Scientist: How does a binder cover greasy patches on a helical surface while also satisfying the glutamines and glutamates among them? That is the problem posed by the cell fate regulator YlbF from Proteinivoraceae.

The target sequence is: MIKEKAIELAKLIKESDEFKAVKSSEARLKLDPQAQDLIKEFQVLQYNILEKQYQGQQPDAEDIKKIQLLESQVGLNLTIKAVMEAQQNFEKLMTDVNETIAEELSK

The starting minibinder, of 94 residues, is: SAARAILRVFRLAARLGPQTRESIARRFREIIIRAPPSRADNVLRLLAPFFNPPPGDGDDDDADNELLRRVGEQTYDSLPEPLQRRLEEILASD

The predicted pose of the binder on its target:
């Protein structure tokens, strides 16, 4: 009974516009080499920052310039924006579902 | 400041989705576990802004800060208990 209702809920979630947008944005990203390359550059920047912090160093002026450039490039990339918006909307949906369950349990 | 610039990178990355957040948390875990005792507290303090992030720029700051907290919590959950306790002490004193 409880498990059966959870399966039904998962089916409704998969039918949602939010879940479909996540799947659509993922497919779009696979077809966009420029967006993929930008994400790789972003990952390299994150790795470099973490290694500096492990060594007790702070980002220098060059690192700050790279951060600013990357923020601008992400802001102009429509595929990456679509991925981020889809993820945000789906995660908001899941938060609302979880909060609704929690609210009902506390009654 | 340098701390705010670093957080901007992680806020942006956290918005890419749960896979990216898991990757960040895994890298933090590796650095923390690898740290020698002389640097252990300093490395753990790298997580403090993820639990109590300063305000960012713009209307989405609360949502981005929640994503940072998720990264911090995911990293904490992956740590051995002695390191979890030490991080709790650091967060309580800050």
């Amino acid at each position: 009974m409880i498990k059966e209702k959870a399966i039904e809920l998962a089916k409704l979630i998969k039918e949602s516009d939010e879940f479909k947008a996540v799947k659509s944005s993922e497919a779009r990203l696979k077809l966009d080499p420029q967006a993929q390359d930008l994400i790789k550059e972003f990952q390299v920047l994150q790795y470099n920052i973490l290694e500096k912090q492990y060594q007790g160093q702070q980002p220098d002026a060059e690192d700050i310039k790279k951060i600013q450039l990357l923020e601008s490039q992400v802001g102009l990339n429509l595929t990456i924006k679509a991925v981020m918006e889809a993820q945000q909307n789906f995660e908001k949906l899941m938060t609302d579902v979880n909060e609704t369950i929690a609210e009902e349990l506390s009654k | 400041s340098a701390a705010r610039a670093i957080l901007r990178v992680f806020r942006l990355a956290a918005r890419l989705g749960p896979q990216t957040r898991e990757s960040i948390a895994r890298r933090f875990r590796e650095i923390i576990i690898r740290a020698p005792p002389s640097r252990a507290d300093n490395v753990l303090r790298l997580l403090a802004p993820f639990f109590n992030p300063p305000p960012g720029d713009g209307d989405d700051d609360d949502a981005d800060n929640e994503l940072l907290r998720r990264v911090g919590e995911q990293t904490y959950d992956s740590l051995p208990e002695p390191l979890q306790r030490r991080l709790e002490e650091i967060l309580a004193s800050d």

Colleague: Every structure and binding outcome here comes from computation, with nothing measured. In the starting model, the binder's first helix lays V9, F10, L12, A13 and L16 across a target patch that includes F42, Q46, L50 and M84. Its second helix covers target Y47, L50 and Y54, while its arginines pair with target E51, E71 and E91. Each design is compared with the best so far, which we call the reference.

Scientist: What does G17->Y do, in the loop after the binder's first helix?

Colleague: It is predicted to be very harmful. The glycine only grazes target Q87 and E91, and with tyrosine the binder cannot be placed reliably. The turn may need glycine's flexibility or small size.

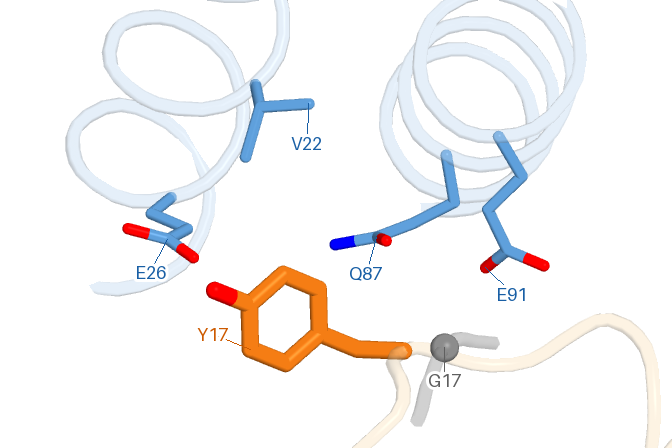
G17->Y laid onto the earlier design's pose, with the old residue gray, the new one orange and target V22, E26, Q87 and E91 blue. In every panel, a dashed line is a polar contact in that particular model; the text counts only contacts that most of the models share.

Scientist: And R8->K/R21->I, in the first and second helices?

Colleague: The modelled interface deteriorates. Lysine keeps the salt bridge to target E71 but lacks arginine's packing against it, and isoleucine gives up the bridge to target E91. Either loss could be responsible.

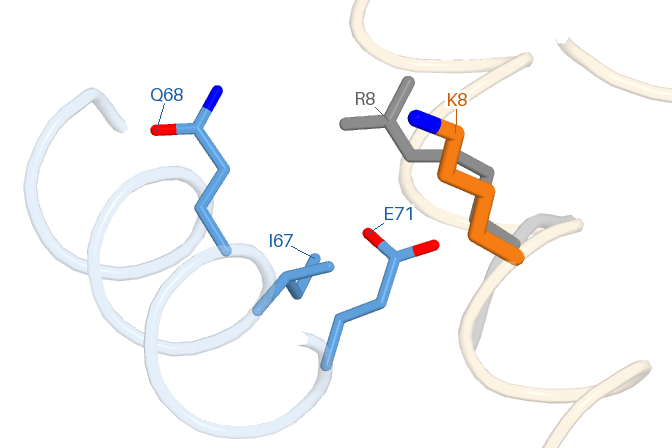
R8->K beside target I67, Q68 and E71.

Scientist: What about R8->E/L46->E?

Colleague: This pair is predicted to be harmful. Binder position 8 now puts a negative charge beside target E71, probably turning attraction into repulsion. In the third helix, position 46 also loses most of its contact with target Q53, so the blame may be shared.

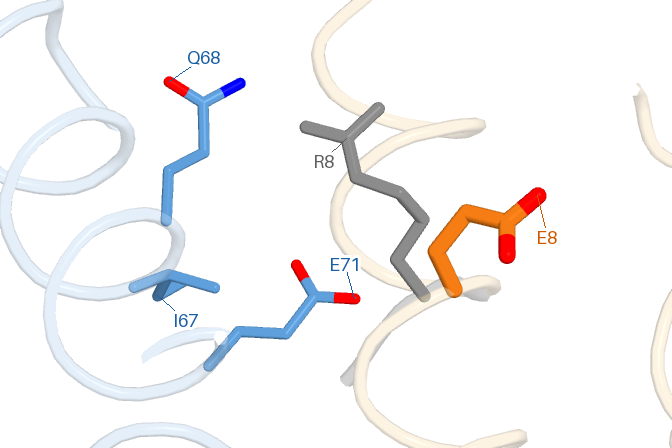
R8->E with target I67, Q68 and E71.

Scientist: How does F10->Y/D62->A fare?

Colleague: The modelled interface improves, and this design becomes the reference. Phenylalanine lies against target Q46 and L50, whereas tyrosine keeps only Q46 in this model. Binder position 62, in the fourth helix, makes no lasting contact either way. These contacts don't explain the gain.

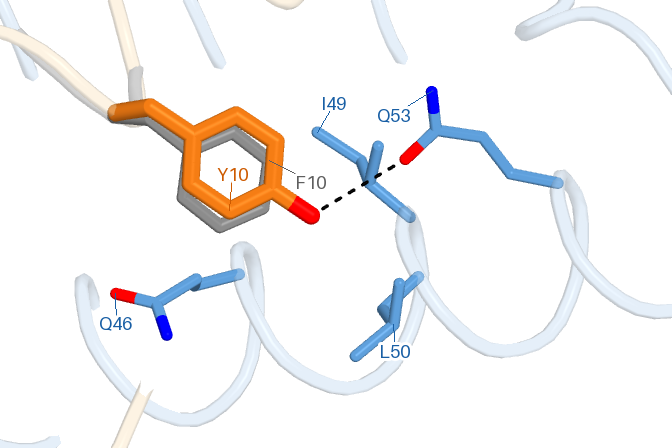
F10->Y among target Q46, I49, L50 and Q53.

Scientist: Suppose we make L12->K/R39->S.

Colleague: The modelled interface deteriorates sharply. Binder L12 nestles among target F42, E71, V74 and M84, and lysine loses V74 and M84 while bringing charge to a largely nonpolar patch. In a binder loop, serine drops arginine's hydrogen bond to the backbone of target Y54. Both changes are plausible costs.

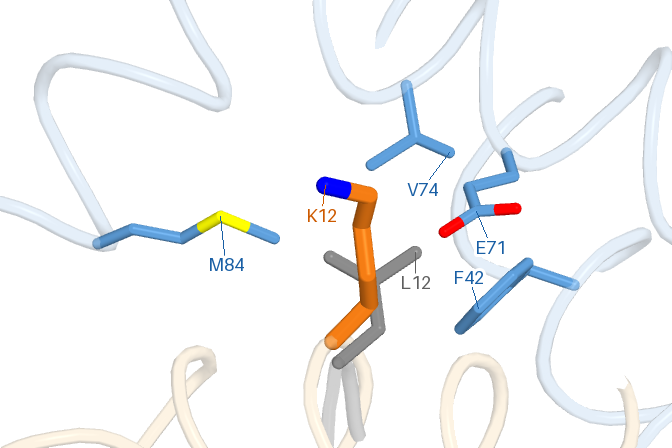
L12->K among target F42, E71, V74 and M84.

Scientist: What happens with A5->W/T20->S?

Colleague: The pair is predicted to be helpful, and both substitutions are carried forward. In the first helix, alanine reaches only target I67, while the broad tryptophan ring spans I64, I67 and Q68. Binder position 20 has no stable contact before or after, so the ring is the likelier cause, though it isn't tested alone.

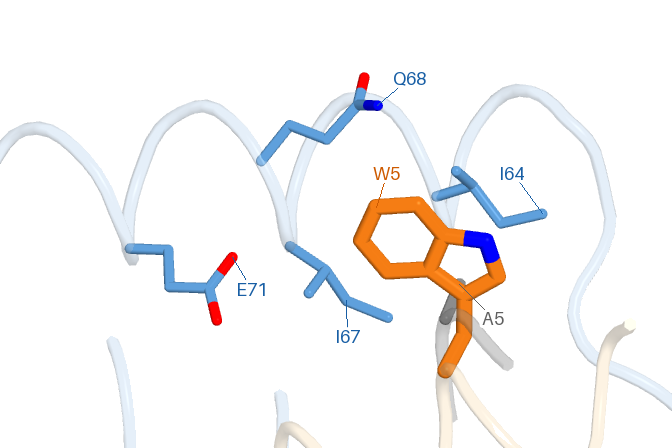
A5->W beside target I64, I67, Q68 and E71.

Scientist: And A35->I, in the loop after the second helix?

Colleague: It is predicted to be strongly harmful. Alanine just brushes target Y54, and isoleucine presses against it, but elsewhere binder Y10 loses a hydrogen bond to target Q53 that is present in the reference. The added bulk may nudge the binder out of position.

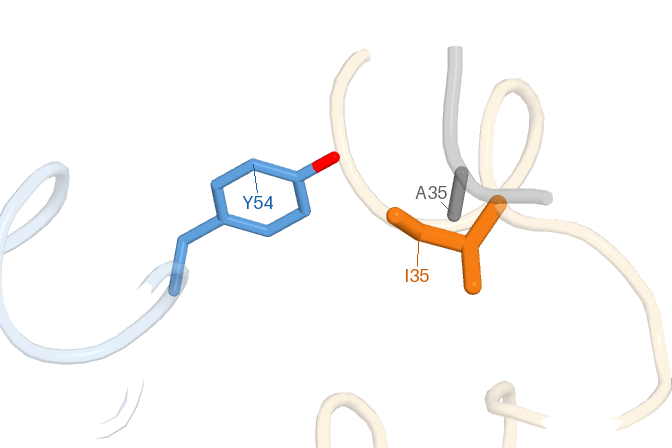
A35->I next to target Y54.

Scientist: What does A35->Q do at the same spot?

Colleague: The modelled interface deteriorates, though less severely. Glutamine also rests on target Y54, while binder contacts with target Q87 and Q88 are lost. Since a polar and a nonpolar replacement both do worse, this position probably prefers something small.

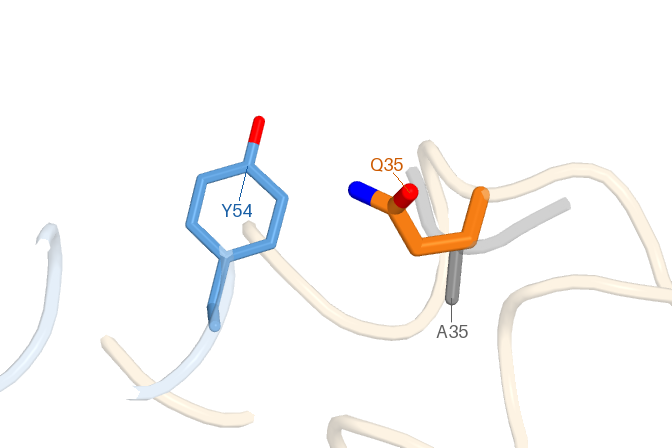
A35->Q next to target Y54.

Scientist: How about L12->V?

Colleague: That is predicted to be harmless, but without a gain the reference keeps leucine. Valine holds on to target F42 and lets go of E71, V74 and M84. So lost packing alone seems unlikely to explain the earlier lysine design, which points toward its charge or the accompanying R39->S.

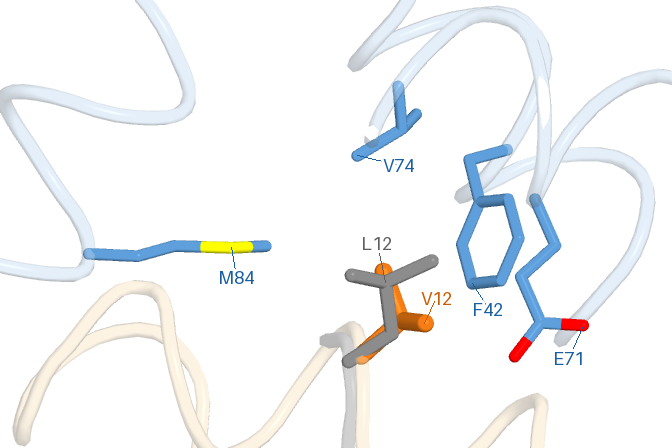
L12->V with target F42, E71, V74 and M84.

Scientist: What comes of Y10->F?

Colleague: The modelled interface deteriorates greatly. Phenylalanine keeps target Q46 and regains L50, but cannot hydrogen bond to Q53. This substitution removes only the hydroxyl, so that group appears important, and tyrosine probably accounts for the earlier gain from F10->Y/D62->A.

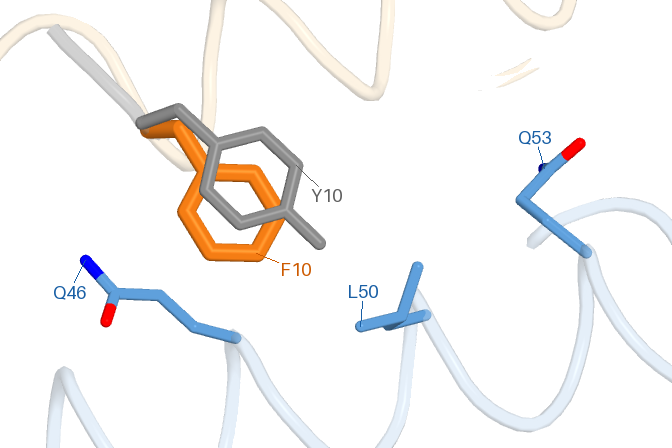
Y10->F beside target Q46, L50 and Q53.

Scientist: And A63->D, in the fourth helix?

Colleague: The modelled interface is about as good as before, and alanine stays. Aspartate replaces packing against target Q88, E91 and K92 with a hydrogen bond to Q88 and a salt bridge to K92. Those bonds may only repay the cost of stripping water from the charge.

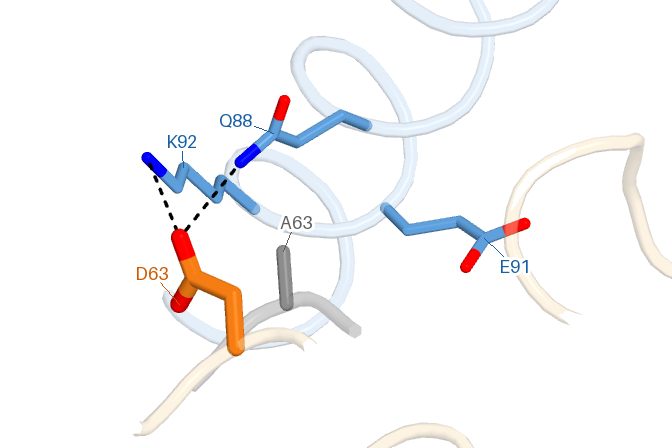
A63->D near target Q88, E91 and K92.

Scientist: What is the outcome of R8->Y/R34->A?

Colleague: Together they are predicted to be very harmful. Tyrosine touches target E71 but cannot form arginine's salt bridge. In the second helix, alanine removes a glancing contact with target E51 and Y54. The lost bridge looks like the larger cost, although the two aren't separated.

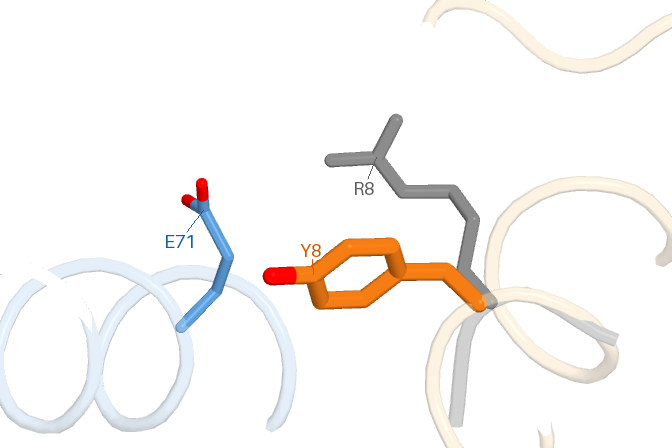
R8->Y beside target E71.

Scientist: What about I6->A, in the first helix?

Colleague: This substitution is predicted to be helpful and joins the reference. Isoleucine contacts target I49, Q53 and P59, while alanine keeps only P59. Binder R21 also regains its bridge to target E91, but that happens in designs that don't improve, too. Perhaps the smaller side chain lets the helix settle more comfortably, though the contacts don't establish that.

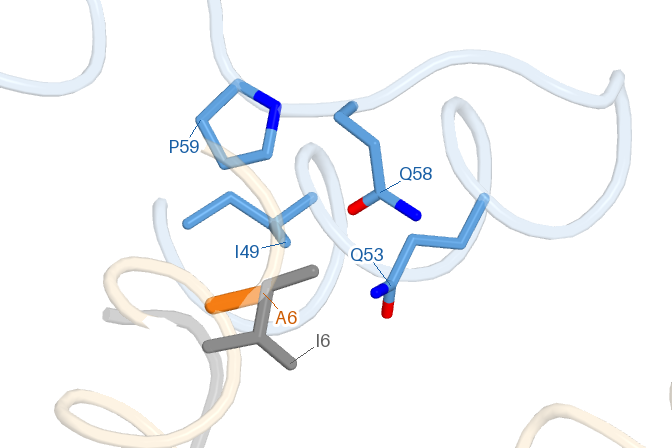
I6->A among target I49, Q53, Q58 and P59.

Scientist: How does Y10->R/P18->L turn out?

Colleague: It is predicted to be severely harmful, leaving no trustworthy bound arrangement. In the reference, Y10 engages target Q46 and Q53, and binder P18 skims target Q87 from the start of the second helix. Losing the tyrosine or reshaping the helix start could each be disruptive.

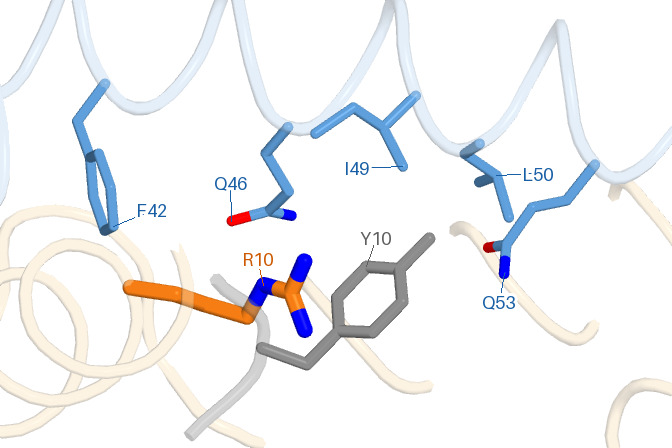
Y10->R laid onto the earlier design's pose, with target F42, Q46, I49, L50 and Q53.

Scientist: And Y10->L by itself?

Colleague: The modelled interface deteriorates markedly. Leucine still lies against target Q46 but offers no hydrogen bond to Q53, and binder A2 and A6 slip off target P59. As with phenylalanine, nonpolar contact seems insufficient here.

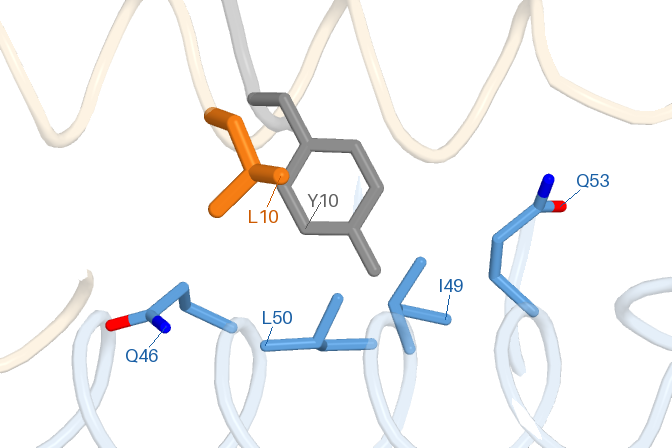
Y10->L among target Q46, I49, L50 and Q53.

Scientist: What does R70->A do, in the fourth helix?

Colleague: It is predicted to be harmless, and the reference is unchanged. The arginine's salt bridge to target E91 disappears and alanine makes no contact in its place. Binder R21 also pairs with that glutamate, which may make R70 dispensable.

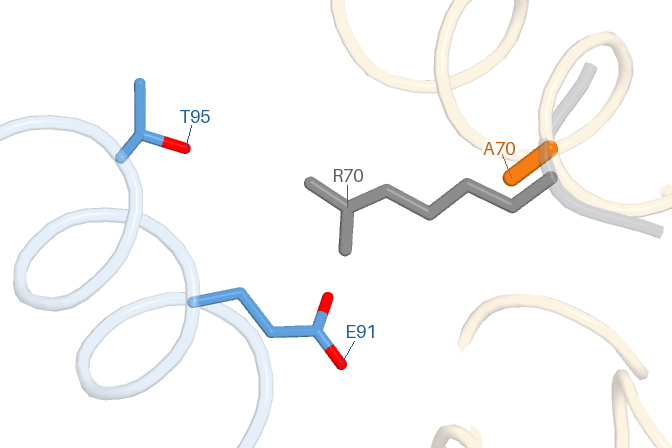
R70->A near target E91 and T95.

Scientist: Suppose the design carries Y10->H/R39->M.

Colleague: Then the modelled interface deteriorates badly. Histidine meets target Q46 and L50 without bonding to Q53, perhaps because it is shorter than tyrosine. Methionine loses both the packing and the backbone hydrogen bond that arginine makes with target Y54. Their shares of the damage are unknown.

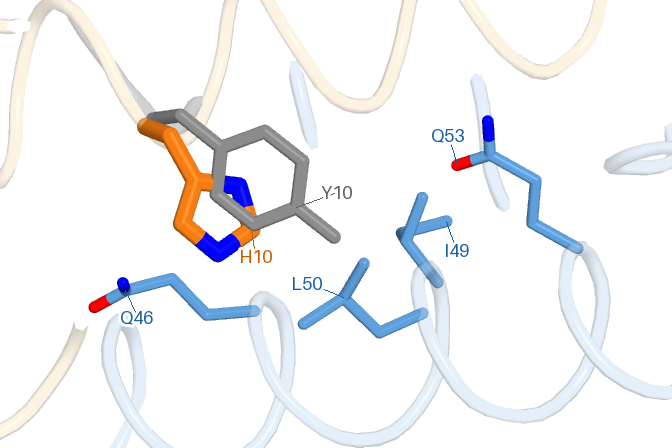
Y10->H with target Q46, I49, L50 and Q53.

Scientist: How about I31->R, in the second helix?

Colleague: The modelled interface holds level, so isoleucine remains. Arginine preserves the packing against target L50 and Y54, presumably through its long hydrocarbon stem, and adds a hydrogen bond to target Y47 and a salt bridge to E51. Again, extra polar bonds bring no net predicted gain.

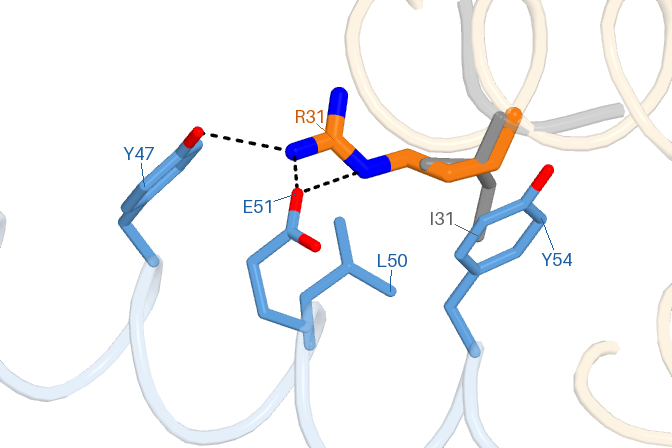
I31->R among target Y47, L50, E51 and Y54.

Scientist: And A2->V/W5->L, near the start of the first helix?

Colleague: That combination is predicted to be harmful. Valine keeps target P59 and adds Q53, while leucine keeps target I67 but trades I64 and Q68 for P59. This fits a benefit from tryptophan's broad ring, although valine may contribute to the loss.

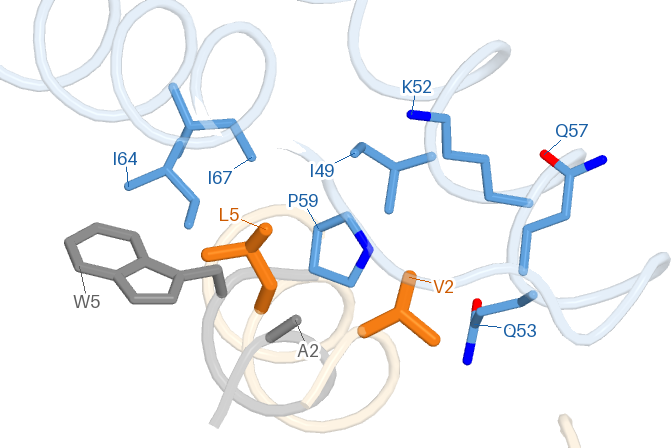
A2->V/W5->L with target residues including Q53, P59, I64 and I67.

Scientist: Which design is best overall?

Colleague: The one carrying A5->W/I6->A/F10->Y/T20->S/D62->A. Its modelled interface is much better than the starting one, and is predicted with confidence.

Its sequence is: SAARWALRVYRLAARLGPQSRESIARRFREIIIRAPPSRADNVLRLLAPFFNPPPGDGDDDAADNELLRRVGEQTYDSLPEPLQRRLEEILASD

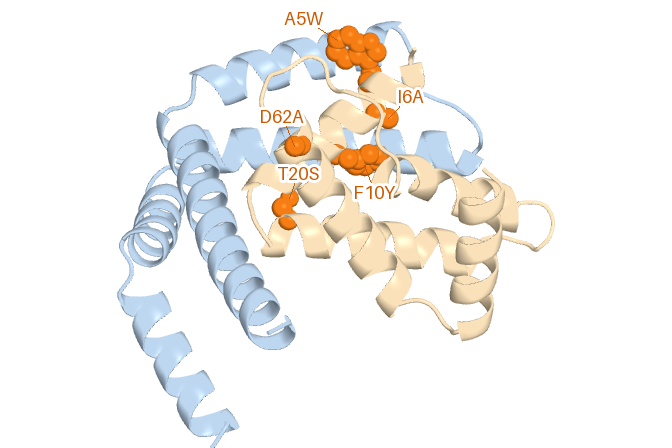
The whole final complex, with the target pale blue, the binder pale orange and side chains that differ from the start as orange spheres.

Scientist: So what does this target want from a binder?

Colleague: The predictions favor a first helix that combines nonpolar packing with a well-placed hydroxyl. The clearest preference is tyrosine at binder position 10, lying on target Q46 and hydrogen bonding to Q53. They also favor a small residue at position 6 and probably tryptophan at 5, over target I64, I67 and Q68. Binder V9, L12, A13 and L16 cover the patch around target F42 and M84, with valine tolerated at 12. Position 31 covers target L50 and Y54 with either isoleucine or arginine.

Binder arginines at 8 and 39, facing target E71 and Y54, look worth keeping, as perhaps does R21, though that evidence comes from paired substitutions. Adding a salt bridge at binder position 31 or 63, or removing the one at 70, makes little predicted difference. The models argue against bulk at loop positions 17 and 35, against replacing Y10 and, less certainly, against a positive charge at 12 or a negative one at 8.